Mutating an antibody against a cyanobacterial FHA domain

The target was an FHA domain-containing protein from Cyanophyceae, and this sequence may represent just one domain of it: MILLNLLHPQESLPAQSWTFEDETVIRVGRANDNHVVLYSAVVSRYHVELRQVETGWEIVSLGANGTYVDGDRVSQVPVTDGVIFRLARSGPQIQIRLKLDAEAQIDQRKEMDQIKPNTIPSSHKHSQVRLR

The starting binder was an antibody Fv with these VH and VL chains: VH: QVQLQQSGSELVRPGASVKLSCKASGYSFSDSWIHWVKQRPGQGLEWIGTIHLEFGSTYYDEKFKNKATLTVDTSSSTAFMQLSSLTSEDSAVYFCTREVHSYIKPEFDEYWGQGTLVTVSA VL: QAVVTQESALTTSPGETVTLTCRSSTGAVGEDYFVNWVQEKPDHFFTGLIGDTKLRSPGVPARFSGSLIGHKAALTITGAQTEDESVYFCALWHNDLLVFGGGTKLTVL

Backbone model:
Amino acid sequence: MILLNLLHPQESLPAQSWTFEDETVIRVGRANDNHVVLYSAVVSRYHVELRQVETGWEIVSLGANGTYVDGDRVSQVPVTDGVIFRLARSGPQIQIRLKLDAEAQIDQRKEMDQIKPNTIPSSHKHSQVRLR
Amino acid sequence: QVQLQQSGSELVRPGASVKLSCKASGYSFSDSWIHWVKQRPGQGLEWIGTIHLEFGSTYYDEKFKNKATLTVDTSSSTAFMQLSSLTSEDSAVYFCTREVHSYIKPEFDEYWGQGTLVTVSA
Amino acid sequence: QAVVTQESALTTSPGETVTLTCRSSTGAVGEDYFVNWVQEKPDHFFTGLIGDTKLRSPGVPARFSGSLIGHKAALTITGAQTEDESVYFCALWHNDLLVFGGGTKLTVL
Repeated sequence: MILLNLLHPQESLPAQSWTFEDETVIRVGRANDNHVVLYSAVVSRYHVELRQVETGWEIVSLGANGTYVDGDRVSQVPVTDGVIFRLARSGPQIQIRLKLDAEAQIDQRKEMDQIKPNTIPSSHKHSQVRLR
Repeated sequence: QVQLQQSGSELVRPGASVKLSCKASGYSFSDSWIHWVKQRPGQGLEWIGTIHLEFGSTYYDEKFKNKATLTVDTSSSTAFMQLSSLTSEDSAVYFCTREVHSYIKPEFDEYWGQGTLVTVSA
Repeated sequence: QAVVTQESALTTSPGETVTLTCRSSTGAVGEDYFVNWVQEKPDHFFTGLIGDTKLRSPGVPARFSGSLIGHKAALTITGAQTEDESVYFCALWHNDLLVFGGGTKLTVL
């Protein structure tokens, strides 16, 4: 399982989250056929792949504008829990979580108890949607 | 509705500096860029650079890196451009534009300010 | 640095279809580009028309469409109207830089 959080620059909660359970390759970019679609002028149509390898996950940069971790341009680097990568030097930031903390797991369980098993898009209210 | 309000025209002497403002109205979390564009008669449009309203990150065209400095006051949603060491070549109308992308929806908006005339006169 | 080239002037008539093009000196304008089209009316009145090659801004008439044709970006006006007489700029985002074309003066007679 891997969790991706689109970070908000002024809020502590993510603007949007994606959870993947069975994927071994997760594609991120501006094109509609990515797993994570981000509409930004500086995001390449196919910008990043997250690839599961024998030792964990890797960030693989594909976009012309580059991918940045801790201010450094990267081409292919291991994922550590909580790592943040930025698409282009000034584009959106994605945090990767491989482990959910106790509070996040509790909140996720509360949401699951309130949500029927349907695929529903994200909310515009910074990350989480309650459906009844 | 998002609108851009630019500061008034400037008459300045060579060698001086000027600071132009561009106030964005409207409020949403989005991928929002303020571009600065120079228009001289017969020269078309020249992109100077851009600043992200929320992150404050900047890109510049190489020929403006030593001419223009872009800043943002996030609390007032106001972008600024300072032009330094002014010459007659800097006399132009300067526009700010706001390029707005919703991160999650395929929506595009581009808004233009009314322009600020800068006249550099001996 | 890339140079972005547009037709300097085009003439059409009301009801006709006209296509403006936008070429980059560094190569084909492909899907890696973020392509904008902007209309300038007199007295420096600029209106964004198209972003990301084909996405119309709200309120832009459906007769305006954007595409990629043969290694260029294109703006097509299907059924041109007299109020479409304007200067049209393309702008290309690529590799962290935005570059404007020289503009096309469209005359509708």

Numbering runs sequentially along each chain, not by an antibody scheme. The site combined target strand residues, including L6 and Q16, with loops carrying P9, R30, Y39 to R45, R89 and S90. Nothing was measured in a lab: the structures and the effect of every mutation were computed.

Round 1 made VH I104L in CDR-H3, and predicted affinity rose. Isoleucine had packed against target Q16 alone, whereas leucine also reached L6 and W18. The two are equally large, but leucine branches farther from the backbone, which probably suited this largely hydrophobic strand surface. The variant became the current lead.

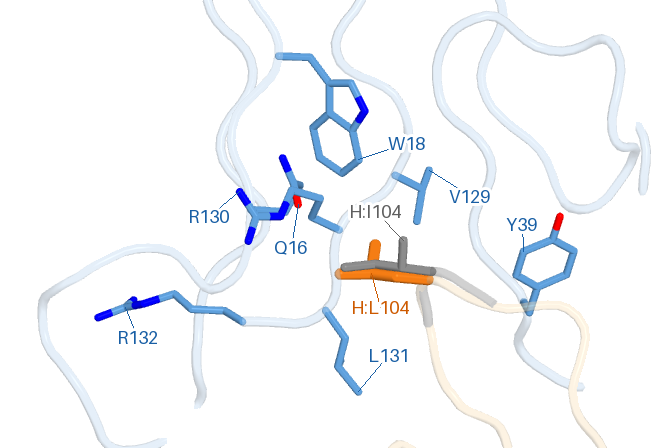
VH I104L near target Q16, W18 and Y39, with the old side chain gray, the new one orange and target residues blue. Here and below, any dashes link polar atoms that lie close in one sampled model; only those that persist from model to model count as bonds in the text.

Round 2 combined VH Y103F/P106V in CDR-H3 with VL E31F in CDR-L1. Predicted affinity fell. VH F103 kept the backbone hydrogen bond to target Y39 and the packing on P92, adding S40, while VH V106 lay against Y39 as proline had. VL F31 still touched target R45 but could not form glutamate's salt bridge. That loss may have outweighed a few new contacts elsewhere, though no mutation was isolated. None was kept.

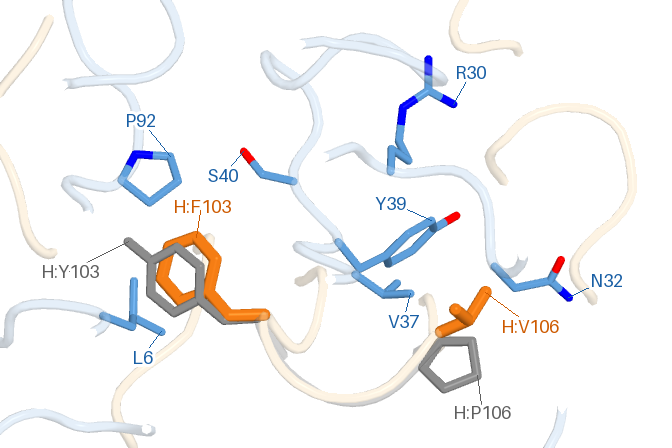
VH Y103F/P106V near target L6, Y39, S40 and P92.

With VH Y103W alone in round 3, predicted affinity dropped. Tryptophan preserved tyrosine's backbone bond to target Y39 and its packing on P92, and added L6, but the binder's pose shifted. The larger ring may have been hard to accommodate in this version of the Fv, so tyrosine stayed.

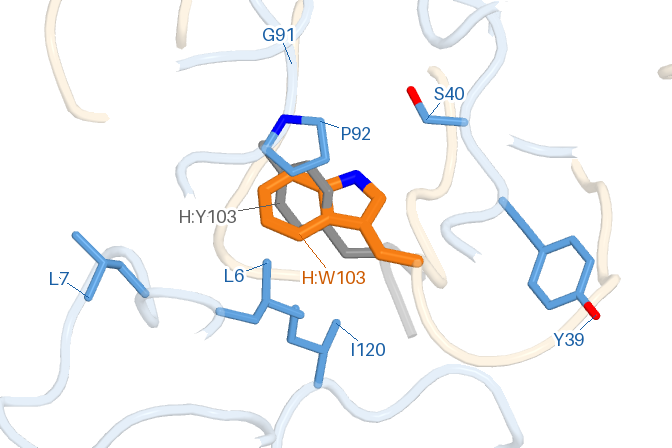
VH Y103W near target L6, Y39 and P92, with the old binder laid onto the new pose.

Round 4 introduced VH T58K/Y59V/L104D, which lowered predicted affinity. In CDR-H2, VH Y59 had packed on target R89 and S90 and hydrogen-bonded to the R89 backbone. Valine only grazed S90, as did the lysine replacing VH T58, which had no steady contact. VH D104 gave up target L6, Q16 and W18 and merely brushed Y39 and T119. Two well-packed side chains went at once, so either loss could have mattered, and the set was discarded.

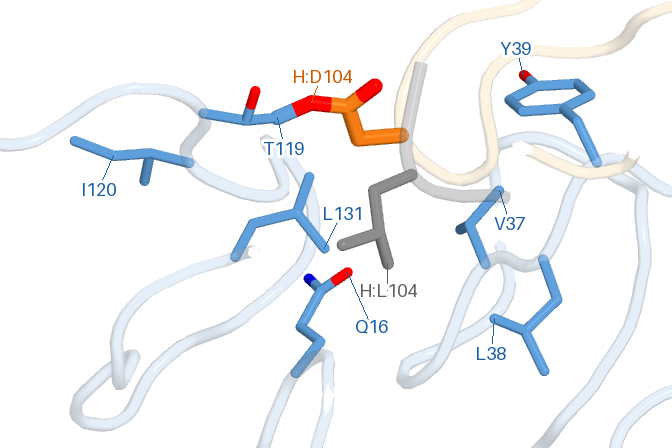
VH L104D near target Q16, V37, Y39 and T119.

Round 5 tested VH L104D by itself, and predicted affinity fell sharply. Leucine had rested on target L6, Q16 and W18, but with aspartate the complex could not be modelled reliably. Stripping water from a carboxylate is costly without a polar partner, which probably made it a poor match here. Why the preceding triple mutant suffered less was unclear. Leucine remained.

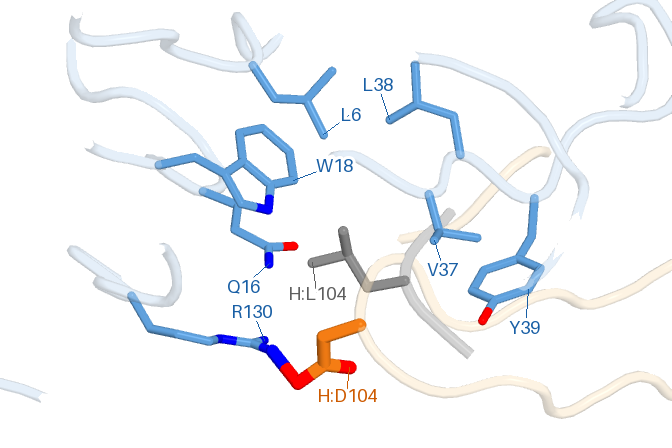
VH L104D near target L6, Q16 and W18.

VL F34E in CDR-L1 followed in round 6 and brought a large fall in predicted affinity. Phenylalanine had packed against target R30 and A41. Glutamate kept only A41, and VL W93 lost its own contact with that residue. An acid beside an arginine can look attractive, but no salt bridge appeared, and the ring's broad face seems to have been more useful. The mutation was rejected.

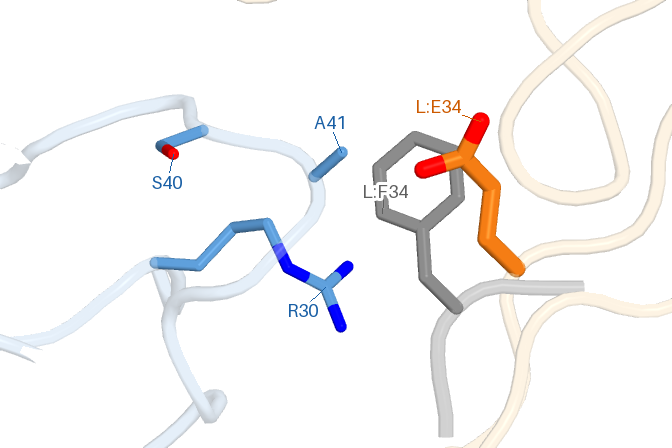
VL F34E near target R30, S40 and A41.

Next door, round 7 made VL Y33H, and predicted affinity fell steeply. Tyrosine had only skimmed target R30, yet the histidine variant had no dependable binding pose. So faint a contact does not explain the result, though tyrosine may have supported the shape of CDR-L1. It was retained.

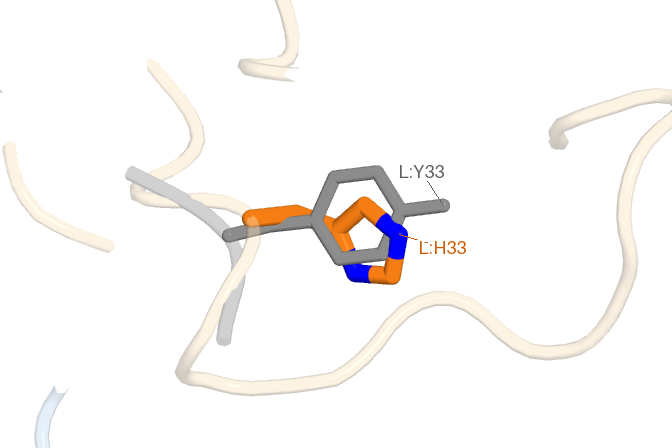
VL Y33H, with the variant laid onto the earlier design's pose and no target residue close enough to draw.

In round 8, VH Y103E sent predicted affinity far down. Tyrosine had packed on target P92 and made the backbone bond to Y39, while glutamate left the binder's placement uncertain. Any of these side chains leaves the backbone able to form that bond, so the aromatic ring probably helped hold it in position. The current lead still carried only VH I104L.

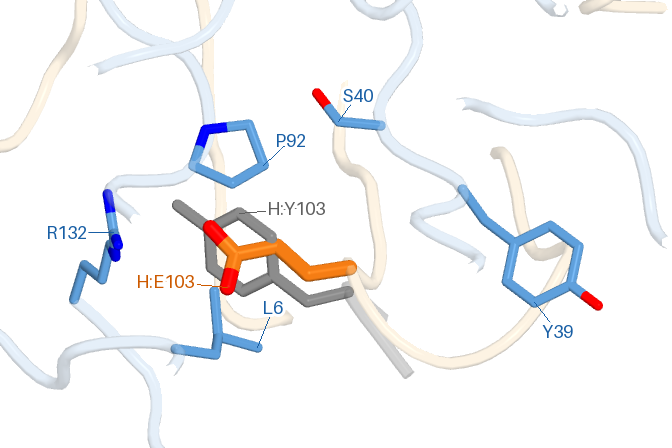
VH Y103E near target L6, Y39, S40 and P92.

Round 9 made VH S102D in CDR-H3, and predicted affinity went up. Serine and aspartate alike scarcely touched target Y39, so direct contacts did not account for the gain. Aspartate may have steadied the loop or been drawn toward the target's arginine-bearing C-terminal end. It joined VH L104 in the current lead.

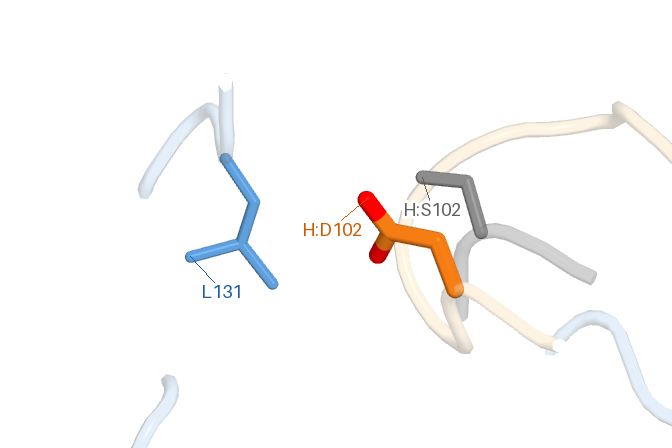
VH S102D near target L131.

Round 10 brought together VH W33F/S57V/Y103W, one mutation in each VH CDR. Predicted affinity rose. In CDR-H1, VH W33 had by then been packing on target S90, and phenylalanine sat on V42 instead. VH S57 had lacked a steady contact, whereas valine packed on target R89 and S90. VH W103 kept target L6, P92 and the Y39 backbone bond, exchanging S40 for P9.

Elsewhere, VH D31 gained a hydrogen bond to target S40, VH T58 a backbone bond to R89, and VH F55 packing on S90. VH F29 let go of target P9 and A15, and VH F108 of Y39. Closer CDR-H2 packing is a plausible reason for the rise, but no single mutation can take the credit. Since VH Y103W alone had been unfavorable in an earlier lead, it was either helped or outweighed by the other changes. All three were carried forward.

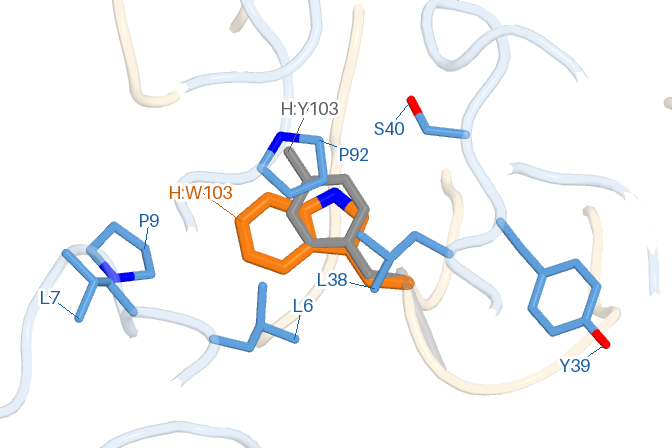
VH Y103W near target L6, P9, Y39 and P92.

After VH D31Y in CDR-H1 in round 11, predicted affinity was much lower. Aspartate's hydrogen bond to target S40 disappeared, and tyrosine packed on P9. Meanwhile VH W103 lost target P9 and picked up G91. The new ring apparently sacrificed a polar bond only to compete for a surface already covered, so aspartate stayed.

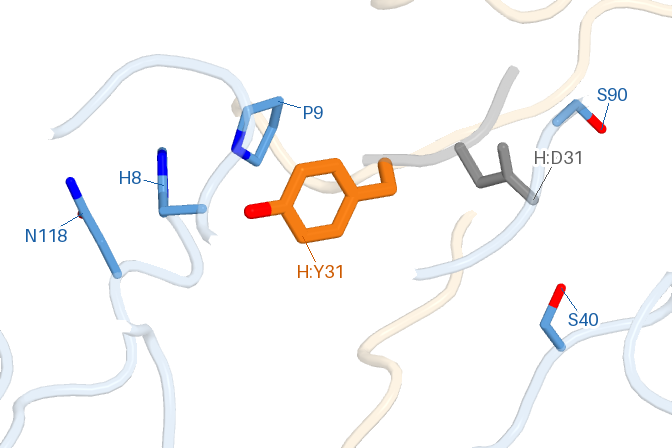
VH D31Y near target H8, P9 and S40.

Round 12 tried VH F29Q in the same loop, and predicted affinity was essentially unchanged. Phenylalanine now made only glancing contact with target H8, and glutamine made nothing steady. The position seemed to have become peripheral, and the current lead kept its phenylalanine.

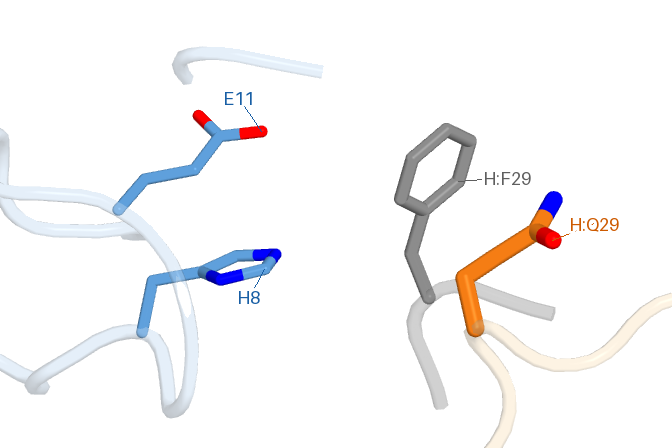
VH F29Q near target H8 and E11.

Predicted affinity declined with VH V57F in round 13. Phenylalanine packed on target R89 and S90 as valine had, but the pose moved. VH T58 lost its backbone bond to target R89, VH Y59 lost its packing on S90, and VH W103 traded P9 for S40. The ring was probably too bulky to let its neighbors lie close, and valine was retained.

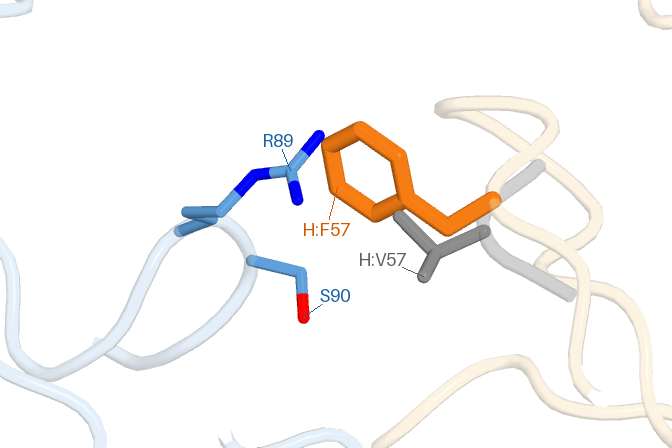
VH V57F near target R89 and S90, with the old binder laid onto the new pose.

Round 14 made VH D102G, and predicted affinity fell. Aspartate had lightly touched target Y39 and R132, while glycine brushed only Y39. VL F34 also lost target S40, and VH F29 regained P9. Aspartate had now outdone both serine and glycine, consistent with a benefit from charge or loop shape, although the sparse contacts could not settle which. The mutation was dropped.

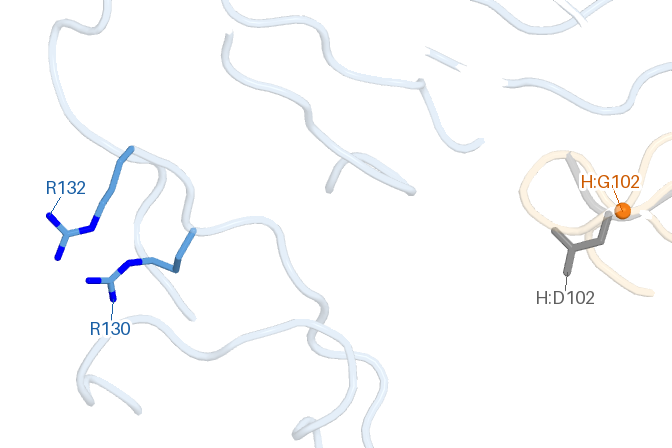
VH D102G near target R130 and R132.

The best design overall was the round 10 lead, carrying VH W33F/S57V/S102D/Y103W/I104L. Its interface was confidently modelled, and its predicted affinity was far above that of the starting Fv: VH: QVQLQQSGSELVRPGASVKLSCKASGYSFSDSFIHWVKQRPGQGLEWIGTIHLEFGVTYYDEKFKNKATLTVDTSSSTAFMQLSSLTSEDSAVYFCTREVHDWLKPEFDEYWGQGTLVTVSA VL: QAVVTQESALTTSPGETVTLTCRSSTGAVGEDYFVNWVQEKPDHFFTGLIGDTKLRSPGVPARFSGSLIGHKAALTITGAQTEDESVYFCALWHNDLLVFGGGTKLTVL

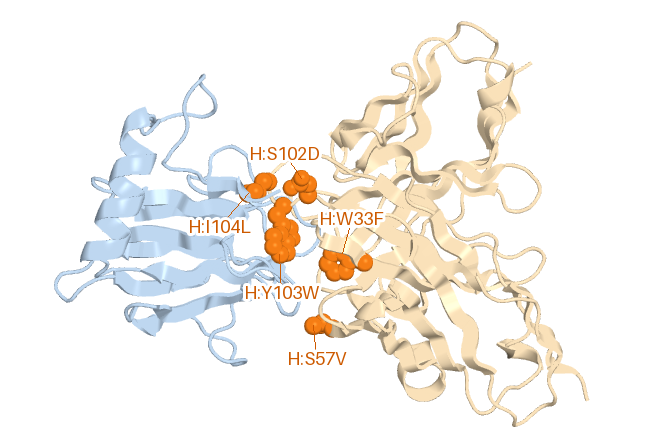
The whole final complex, with the target pale blue, the binder pale orange and side chains that differ from the start as orange spheres.

For this target, the predictions favor an interface centered on CDR-H3. That means leucine at VH 104 against target L6, Q16 and W18, and an aromatic at VH 103 that covers P92 while its backbone bonds to Y39. Tryptophan was favored there only alongside VH F33, which packs on target V42, and VH V57. Aspartate is preferred at VH 102 despite little direct contact. Target R89 and S90 appear to suit a compact hydrophobic residue at VH 57, beside the VH T58 backbone bond and the VH Y59 ring. The favored design also pairs VH D31 with target S40, packs VL F34 on R30, S40 and A41, and forms salt bridges from VL E31 to target R45 and VL D52 to target R30.

The predictions argue against acids at VH 103, VH 104 and VL 34, large rings at VH 31 and VH 57, glycine at VH 102 and histidine in place of VL Y33. VH 29 tolerated glutamine, but a faint contact alone did not mean that a position was free to change.